Nanobody design against LptE, round by round

The target is the LPS assembly lipoprotein LptE from Thioalkalivibrio: MPPQMERTWLTGMNANHGFARELSGLLRAGGVTLVDSREASTAEFRVQRLTTGRRVLSVGGDARVSEYELYMVLEYEVRGRGSEWALEPVTLNITREYVHDPLLVLSQGEQEQALREAMERDLAQLVMFRLQAAR

The starting nanobody binder, numbered sequentially along its chain, is: QVQLVESGGGLVQAGGSLRLSCAASGYTSSITLMGWFRQAPGKEREGVAAMTVSSGATLYADSVKGRFTISRDKGKNTVYLQMDSLKPEDTATYYCAAMEERSGRLYIDQWGQGTQVTVSS

Modelled complex:
Amino acid sequence: MPPQMERTWLTGMNANHGFARELSGLLRAGGVTLVDSREASTAEFRVQRLTTGRRVLSVGGDARVSEYELYMVLEYEVRGRGSEWALEPVTLNITREYVHDPLLVLSQGEQEQALREAMERDLAQLVMFRLQAAR
Amino acid sequence: QVQLVESGGGLVQAGGSLRLSCAASGYTSSITLMGWFRQAPGKEREGVAAMTVSSGATLYADSVKGRFTISRDKGKNTVYLQMDSLKPEDTATYYCAAMEERSGRLYIDQWGQGTQVTVSS
Repeated sequence: MPPQMERTWLTGMNANHGFARELSGLLRAGGVTLVDSREASTAEFRVQRLTTGRRVLSVGGDARVSEYELYMVLEYEVRGRGSEWALEPVTLNITREYVHDPLLVLSQGEQEQALREAMERDLAQLVMFRLQAAR
Repeated sequence: QVQLVESGGGLVQAGGSLRLSCAASGYTSSITLMGWFRQAPGKEREGVAAMTVSSGATLYADSVKGRFTISRDKGKNTVYLQMDSLKPEDTATYYCAAMEERSGRLYIDQWGQGTQVTVSS
């Protein structure tokens, strides 16, 4: 972990968002203290964009949806407080596809939520990889 | 203990292609992500590409997006880096690394020995 992130202020996202919860857990386990203000921080992790969505990927012969694509887009940067240290803004985009079955609509909501949670964990893992690789 | 072995480096003309391989062995069940780094002479090591084990989500450095592709084998113990449209600036030693989760913490303790990629103009 960059020593500049000793006390990190996470900004730009809802703290209850699944990605925010995953990232916060990994940062604390990595020895980062999360703080509630710029004044208390040594660095700011600023989320510029966190978008989650679903789009139709294909339709069947009856013009009904056959496949969906779930997507998440994260744009973030990290800046040290009182130093020139920073990680440049980066955009992460991940997608997962799933087959839509109109006979299983209720259980598909649970399946979709499980996919979203796995995607949030993967995004957090990619962020941690970049942070642990940084100077 | 995880052991990582890179292969596939070499000399290639600008515009050419190479495919790097990284085989992981040993206690691989803790690996959550595999990735590639590179280091040119006199420069710091930089991340090139990474892929998560759980869903195959990827991250690329901006300098290689659209030219490099990370992928993995069936069984999840070998990752590849397909490098297309190579430029002299891609000349470096390429290292494989594995990120492991142990007791809720993430570690990047194991690195391969590196494989040289040289791109001539």

All structures and effects here are computed, not measured, and each effect comes from comparing predicted interfaces.

Q: The binder's Thr32, in CDR1, grazes the target's Gln125, while Ala57, in CDR2, rests against the target's Ile94 and Asp122. What happens with Thr32His and Ala57Trp together?

A: Predicted affinity falls sharply, and the complex cannot be modelled reliably. Both replacements add rings, and tryptophan may be too large for the space alanine occupies, but neither is tested alone.

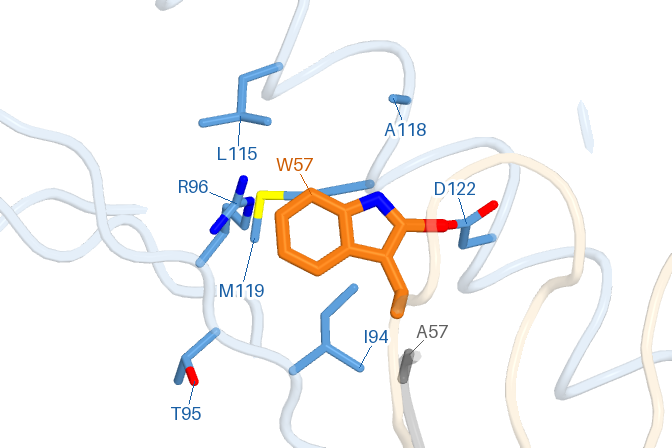
Ala57Trp near the target's Ile94, Arg96 and Asp122, with the old side chain gray, the new one orange and target residues blue. These views use one predicted model apiece and draw its polar contacts as dashes; the text follows the consensus of the predictions, so the two can differ.

Q: In CDR2, Ser55 touches the target's Arg96 and hydrogen-bonds to Asp122 through both backbone and side chain. The binder's Leu59 lies against the target's Leu92 and Leu126. How do Ser55Asp and Leu59Ile fare?

A: The variant scores far below the starting design, with no dependable binding geometry. Aspartate would put a negative charge beside Asp122, and isoleucine branches closer to the backbone than leucine. Either could be responsible.

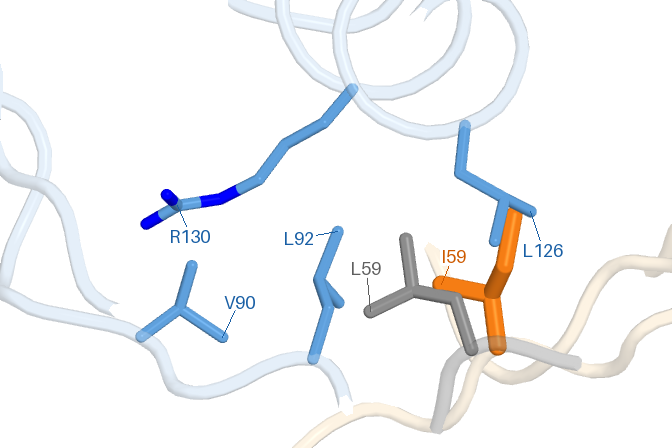
Leu59Ile near the target's Leu92 and Leu126, with the variant laid onto the earlier design's pose.

Q: Leu33 in CDR1 contacts the target's Leu126 and Phe129, and Ser54 in CDR2 hydrogen-bonds to the target's Asp122. What do Leu33Phe and Ser54Ala do?

A: The predicted effect is strongly negative, and the binder's placement is uncertain. Phenylalanine may crowd the target helix, and alanine has no hydroxyl to offer Asp122. This round cannot separate the two.

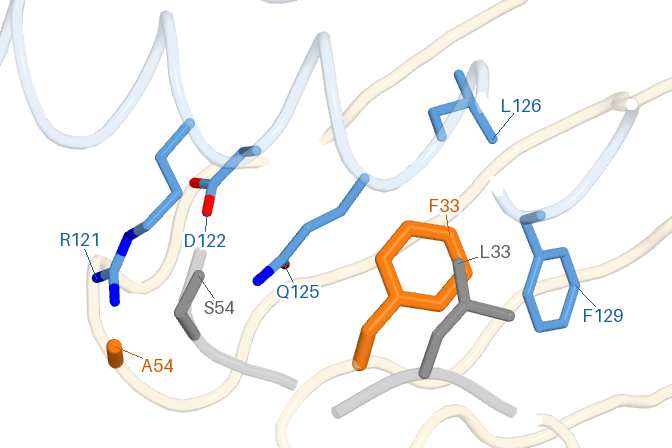
Leu33Phe and Ser54Ala with the target's Asp122, Gln125, Leu126 and Phe129.

Q: The binder's Thr32 only brushes the target's Gln125, as Gly104 in CDR3 does the target's Ala29. What follows from Thr32Val and Gly104Asn?

A: Predicted affinity decreases. The binder's Val32 and Leu33 now lean on Gln125, while Asn104 still hardly reaches Ala29. Elsewhere, the binder's Phe37 and Met99 lose the target's Phe129, and Phe37 also leaves Ala133. Losing that hydrophobic contact probably outweighs the gain, whichever replacement causes it.

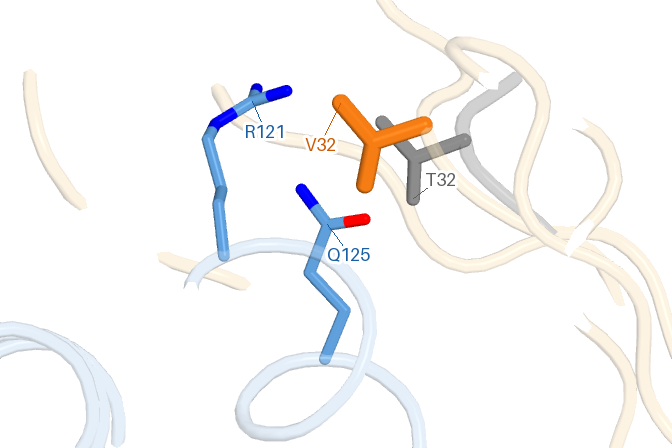
Thr32Val beside the target's Arg121 and Gln125.

Q: Thr52 in CDR2 hydrogen-bonds to the target's Asp122 and sits against it and Leu126. Ile108 in CDR3 touches the target's Phe129. What is the effect of Thr52Lys with Ile108Phe?

A: Predicted affinity drops steeply, and no trustworthy complex emerges. Lysine could in principle pair with Asp122, but it may be too long for a site that threonine already reaches. The bulkier Phe108 is another possible cause.

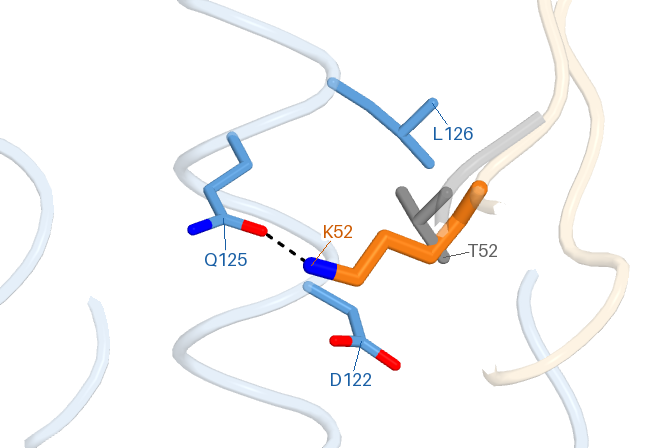
Thr52Lys with the target's Asp122, Gln125 and Leu126.

Q: Leu106 in CDR3 nestles against the target's Leu26 and Met128, and its backbone hydrogen-bonds to Gln132. How does Leu106Gln compare?

A: It scores below the starting design, which remains the best design so far. Gln106 keeps the target's Leu26 and both touches and hydrogen-bonds to Gln125, but loses Met128 and the bond to Gln132, which the backbone of the binder's Ile108 takes up. A polar amide probably suits this greasy patch less well than leucine, even with a bonding partner.

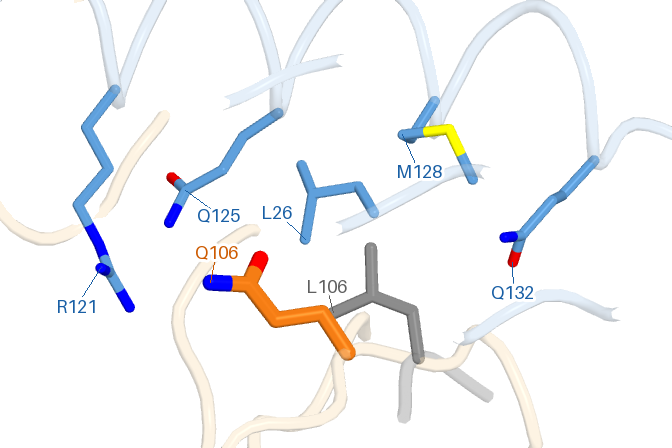
Leu106Gln among the target's Leu26, Gln125, Met128 and Gln132.

Q: The binder's Ile108 rests on the target's Phe129. What does Ile108Leu change?

A: Predicted affinity is about the same, and the replacement is not kept. Leu108 holds on to Phe129 and also reaches the target's Gln132. The two side chains match in size and hydrophobicity, so they may be nearly interchangeable here.

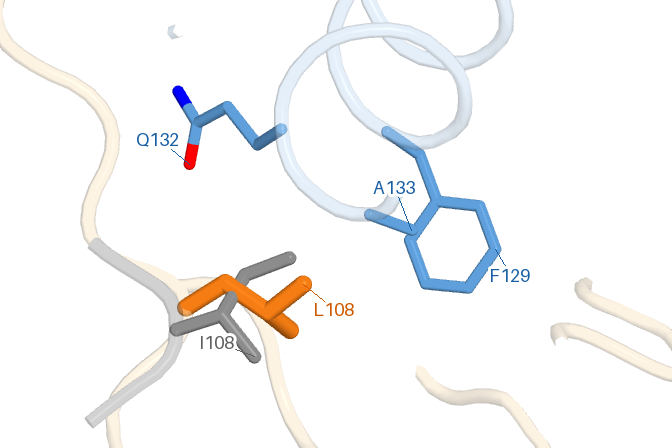
Ile108Leu beside the target's Phe129, Gln132 and Ala133.

Q: The binder's Leu33 meets the target's Leu126 and Phe129, and its Ile108 also meets Phe129. What happens with Leu33Ile and Ile108Val?

A: Predicted affinity rises greatly, and both replacements are carried forward into a new best design so far. The binder shifts its pose, with Ile33 against the target's Gln125 and Phe129 and Val108 making no lasting contact. The binder's Ser55 gains Ile94, its Glu101 gains Leu26 and its Leu106 gains Phe129, while some contacts with the target's Ala29, Gln125 and Ala133 go. These compact side chains may let the whole surface seat better, though neither can be credited alone.

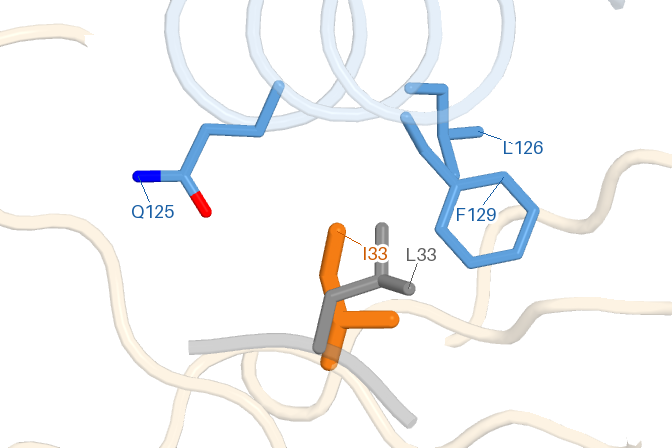
Leu33Ile with the target's Gln125, Leu126 and Phe129.

Q: In CDR3, Met99 touches the target's Phe129. Leu106 now lies against the target's Met128 and Phe129, with its backbone bonded to Gln132. How do Met99Tyr and Leu106Phe fare?

A: The pair scores far below the best design so far, and the model finds no convincing arrangement. Two added rings may be more than the space around Phe129 can hold.

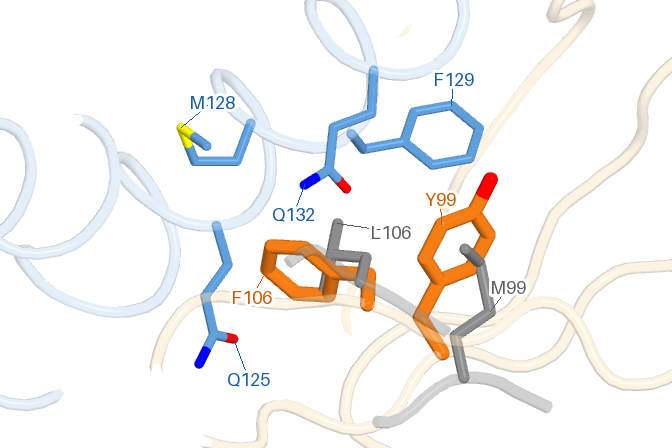
Leu106Phe and Met99Tyr near the target's Met128, Phe129 and Gln132.

Q: What about Leu106Phe alone, replacing the binder's leucine beside the target's Met128, Phe129 and Gln132?

A: The predicted effect is strongly negative. Phe106 keeps those contacts and adds the target's Gln125, and the binder's Ser103 forms a backbone bond with the target's Gly30. However, the binder's Thr32 loses a hydrogen bond to Gln125, its Ile33 leaves that residue, and its Leu59 leaves Leu92. The ring seems to fit locally at the expense of the other loops.

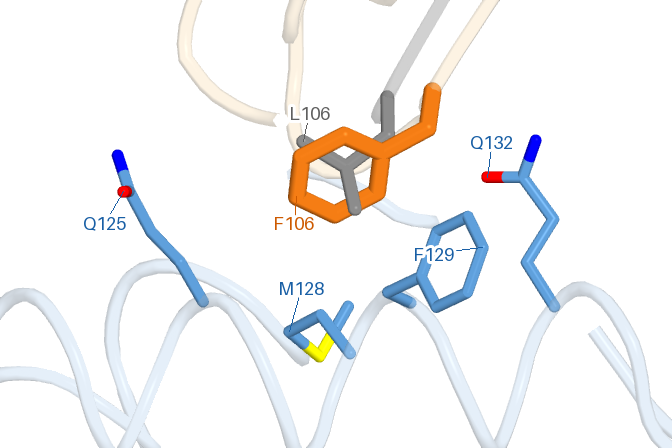
Leu106Phe against the target's Gln125, Met128, Phe129 and Gln132.

Q: Glu101 in CDR3 touches the target's Leu26, and Leu106 contacts the target's Met128, Phe129 and Gln132. What does Glu101Val do together with Leu106Phe?

A: Predicted affinity falls a long way, and the binding mode is unresolved. Leu106Phe causes a large drop by itself, so this result says little about valine at 101.

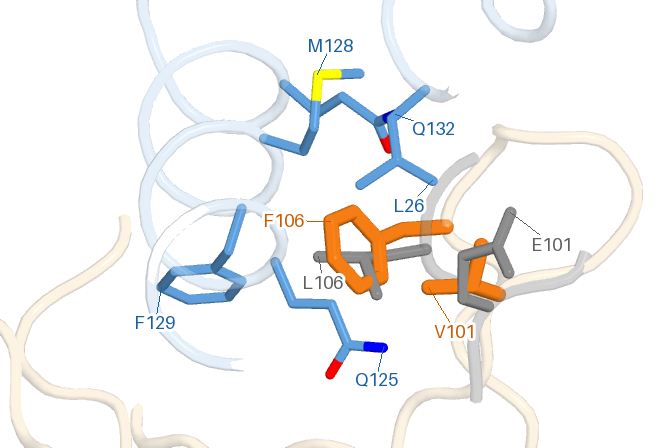
Leu106Phe and Glu101Val near the target's Leu26, Met128 and Phe129.

Q: Gly56 in CDR2 has no consistent contact with the target. What is the effect of Gly56Pro?

A: The variant scores below the best design so far. Pro56 only skims the target strand at Asn93, Ile94 and Thr95. The binder's Thr52 loses its hydrogen bond to the target's Asp122, while its Ser54 gains one and its Ile33 reaches Leu126. Proline restricts the backbone and may distort the loop, though the contacts alone do not clearly explain the decrease.

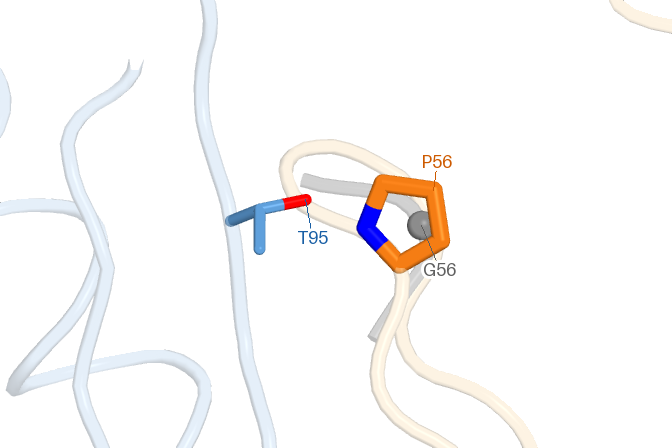
Gly56Pro beside the target's Thr95.

Q: The binder's Glu101 sits against the target's Leu26. What happens with Glu101Val alone?

A: Predicted affinity increases, and the replacement joins the best design so far. Val101 contacts the target's Leu26, Gln125 and Met128, and a small nonpolar group probably suits this largely hydrophobic patch better than a charge. In the binder's framework, Phe37 regains the target's Ala133, Gly47 bonds to it backbone to backbone, and Asp62 forms a salt bridge with Arg130. The binder's Ile33 gives up Phe129, and its Leu106 gives up Met128.

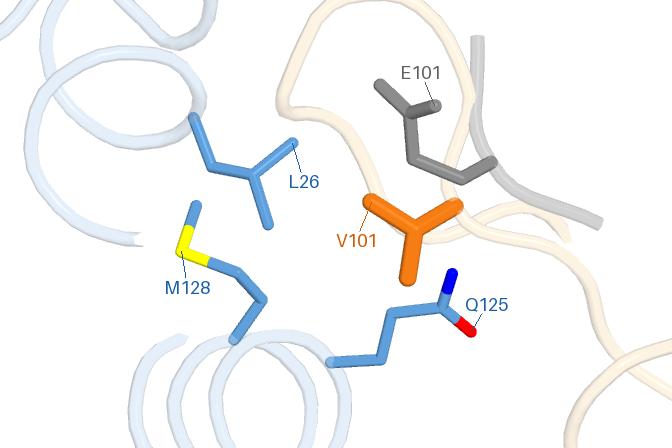
Glu101Val with the target's Leu26, Gln125 and Met128.

Q: The binder's Met99 still rests on the target's Phe129. How does Met99Tyr fare by itself?

A: Predicted affinity decreases sharply. Tyr99 reaches the target's Met128, Phe129 and Gln132, but the pose moves. Despite gains for the binder's Ile33 and Ser55, its Thr32, Gly47 and Thr52 lose their hydrogen bonds to the target's Gln125, Ala133 and Asp122, respectively. The rigid ring probably displaces the binder where flexible methionine can adapt.

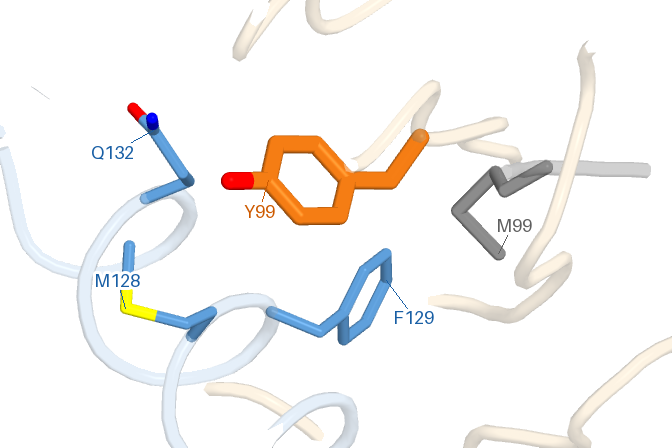
Met99Tyr against the target's Met128, Phe129 and Gln132.

Q: The binder's Thr52 hydrogen-bonds to the target's Asp122 and touches Leu126, while its Met99 contacts Phe129. What do Thr52Ala and Met99Tyr do together?

A: The predicted effect is negative, though less so than with Met99Tyr alone, and neither is kept. The pose shifts again. Ala52 merely touches the target's Asp122, and Tyr99 moves off Phe129 onto Gln125 and Met128. The binder's Ile33 gains Leu126 and Phe129, but its Phe37 loses Phe129, and its Gly47 and Ser54 lose bonds to Ala133 and Arg96. Alanine may give the displaced binder some room to settle.

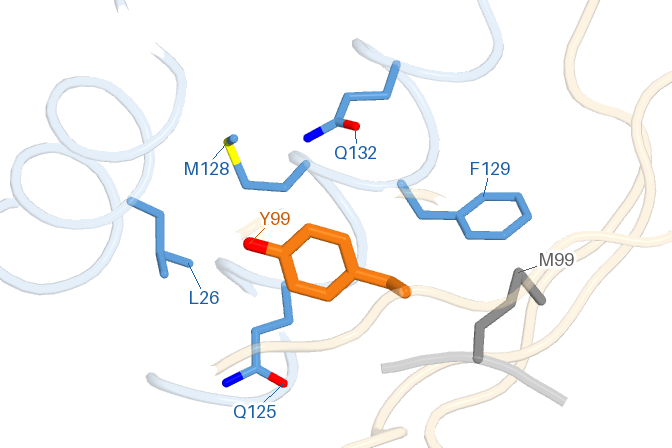
Met99Tyr among the target's Leu26, Gln125, Met128 and Phe129.

The best design overall carries Leu33Ile, Glu101Val and Ile108Val. Its interface is modelled with confidence, and its predicted affinity is far above that of the start.

Its sequence is: QVQLVESGGGLVQAGGSLRLSCAASGYTSSITIMGWFRQAPGKEREGVAAMTVSSGATLYADSVKGRFTISRDKGKNTVYLQMDSLKPEDTATYYCAAMEVRSGRLYVDQWGQGTQVTVSS

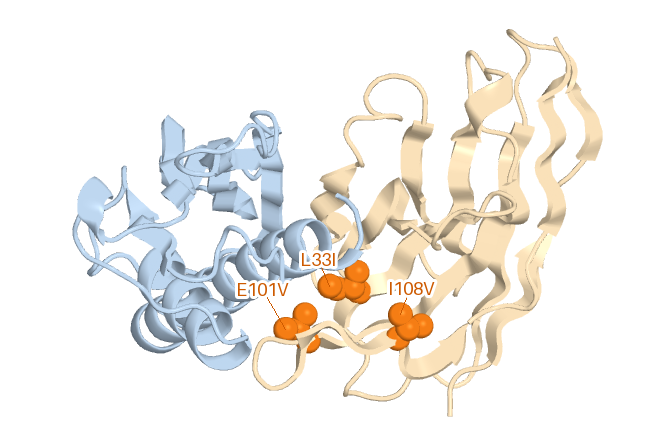
The final complex, with the target pale blue, the binder pale orange and side chains that differ from the start as orange spheres.

What does this target want from a binder? The predictions favor close, mostly aliphatic cover of the helix running from Asp122 to Ala133. The target's Phe129 is central, met by the binder's Phe37, Ala50, Leu59, Met99 and Leu106. Position 101 does better with valine than glutamate against the target's Leu26 and Met128. Position 106 prefers leucine to glutamine or phenylalanine, and position 99 prefers methionine to tyrosine. Isoleucine at 33 and valine at 108 are favored as a pair.

Around that core, the favored design uses small hydroxyl side chains: the binder's Thr52 and Ser55 bond to the target's Asp122, its Ser54 to Arg96 and its Thr32 to Gln125. The binder's Asp62 pairs with Arg130, and its backbone at 47, 104 and 106 holds the target's Ala133 and Gln132. These roles rest mainly on modelled contacts, since none is tested in isolation.

The predictions argue against aromatic rings at 99 and 106 and proline at 56. Rings at 32, 33, 57 and 108 and charges at 52 and 55 are also suspect, though each is tried only alongside another replacement. An added local contact seems to be worth having only if the rest of the binder stays well seated.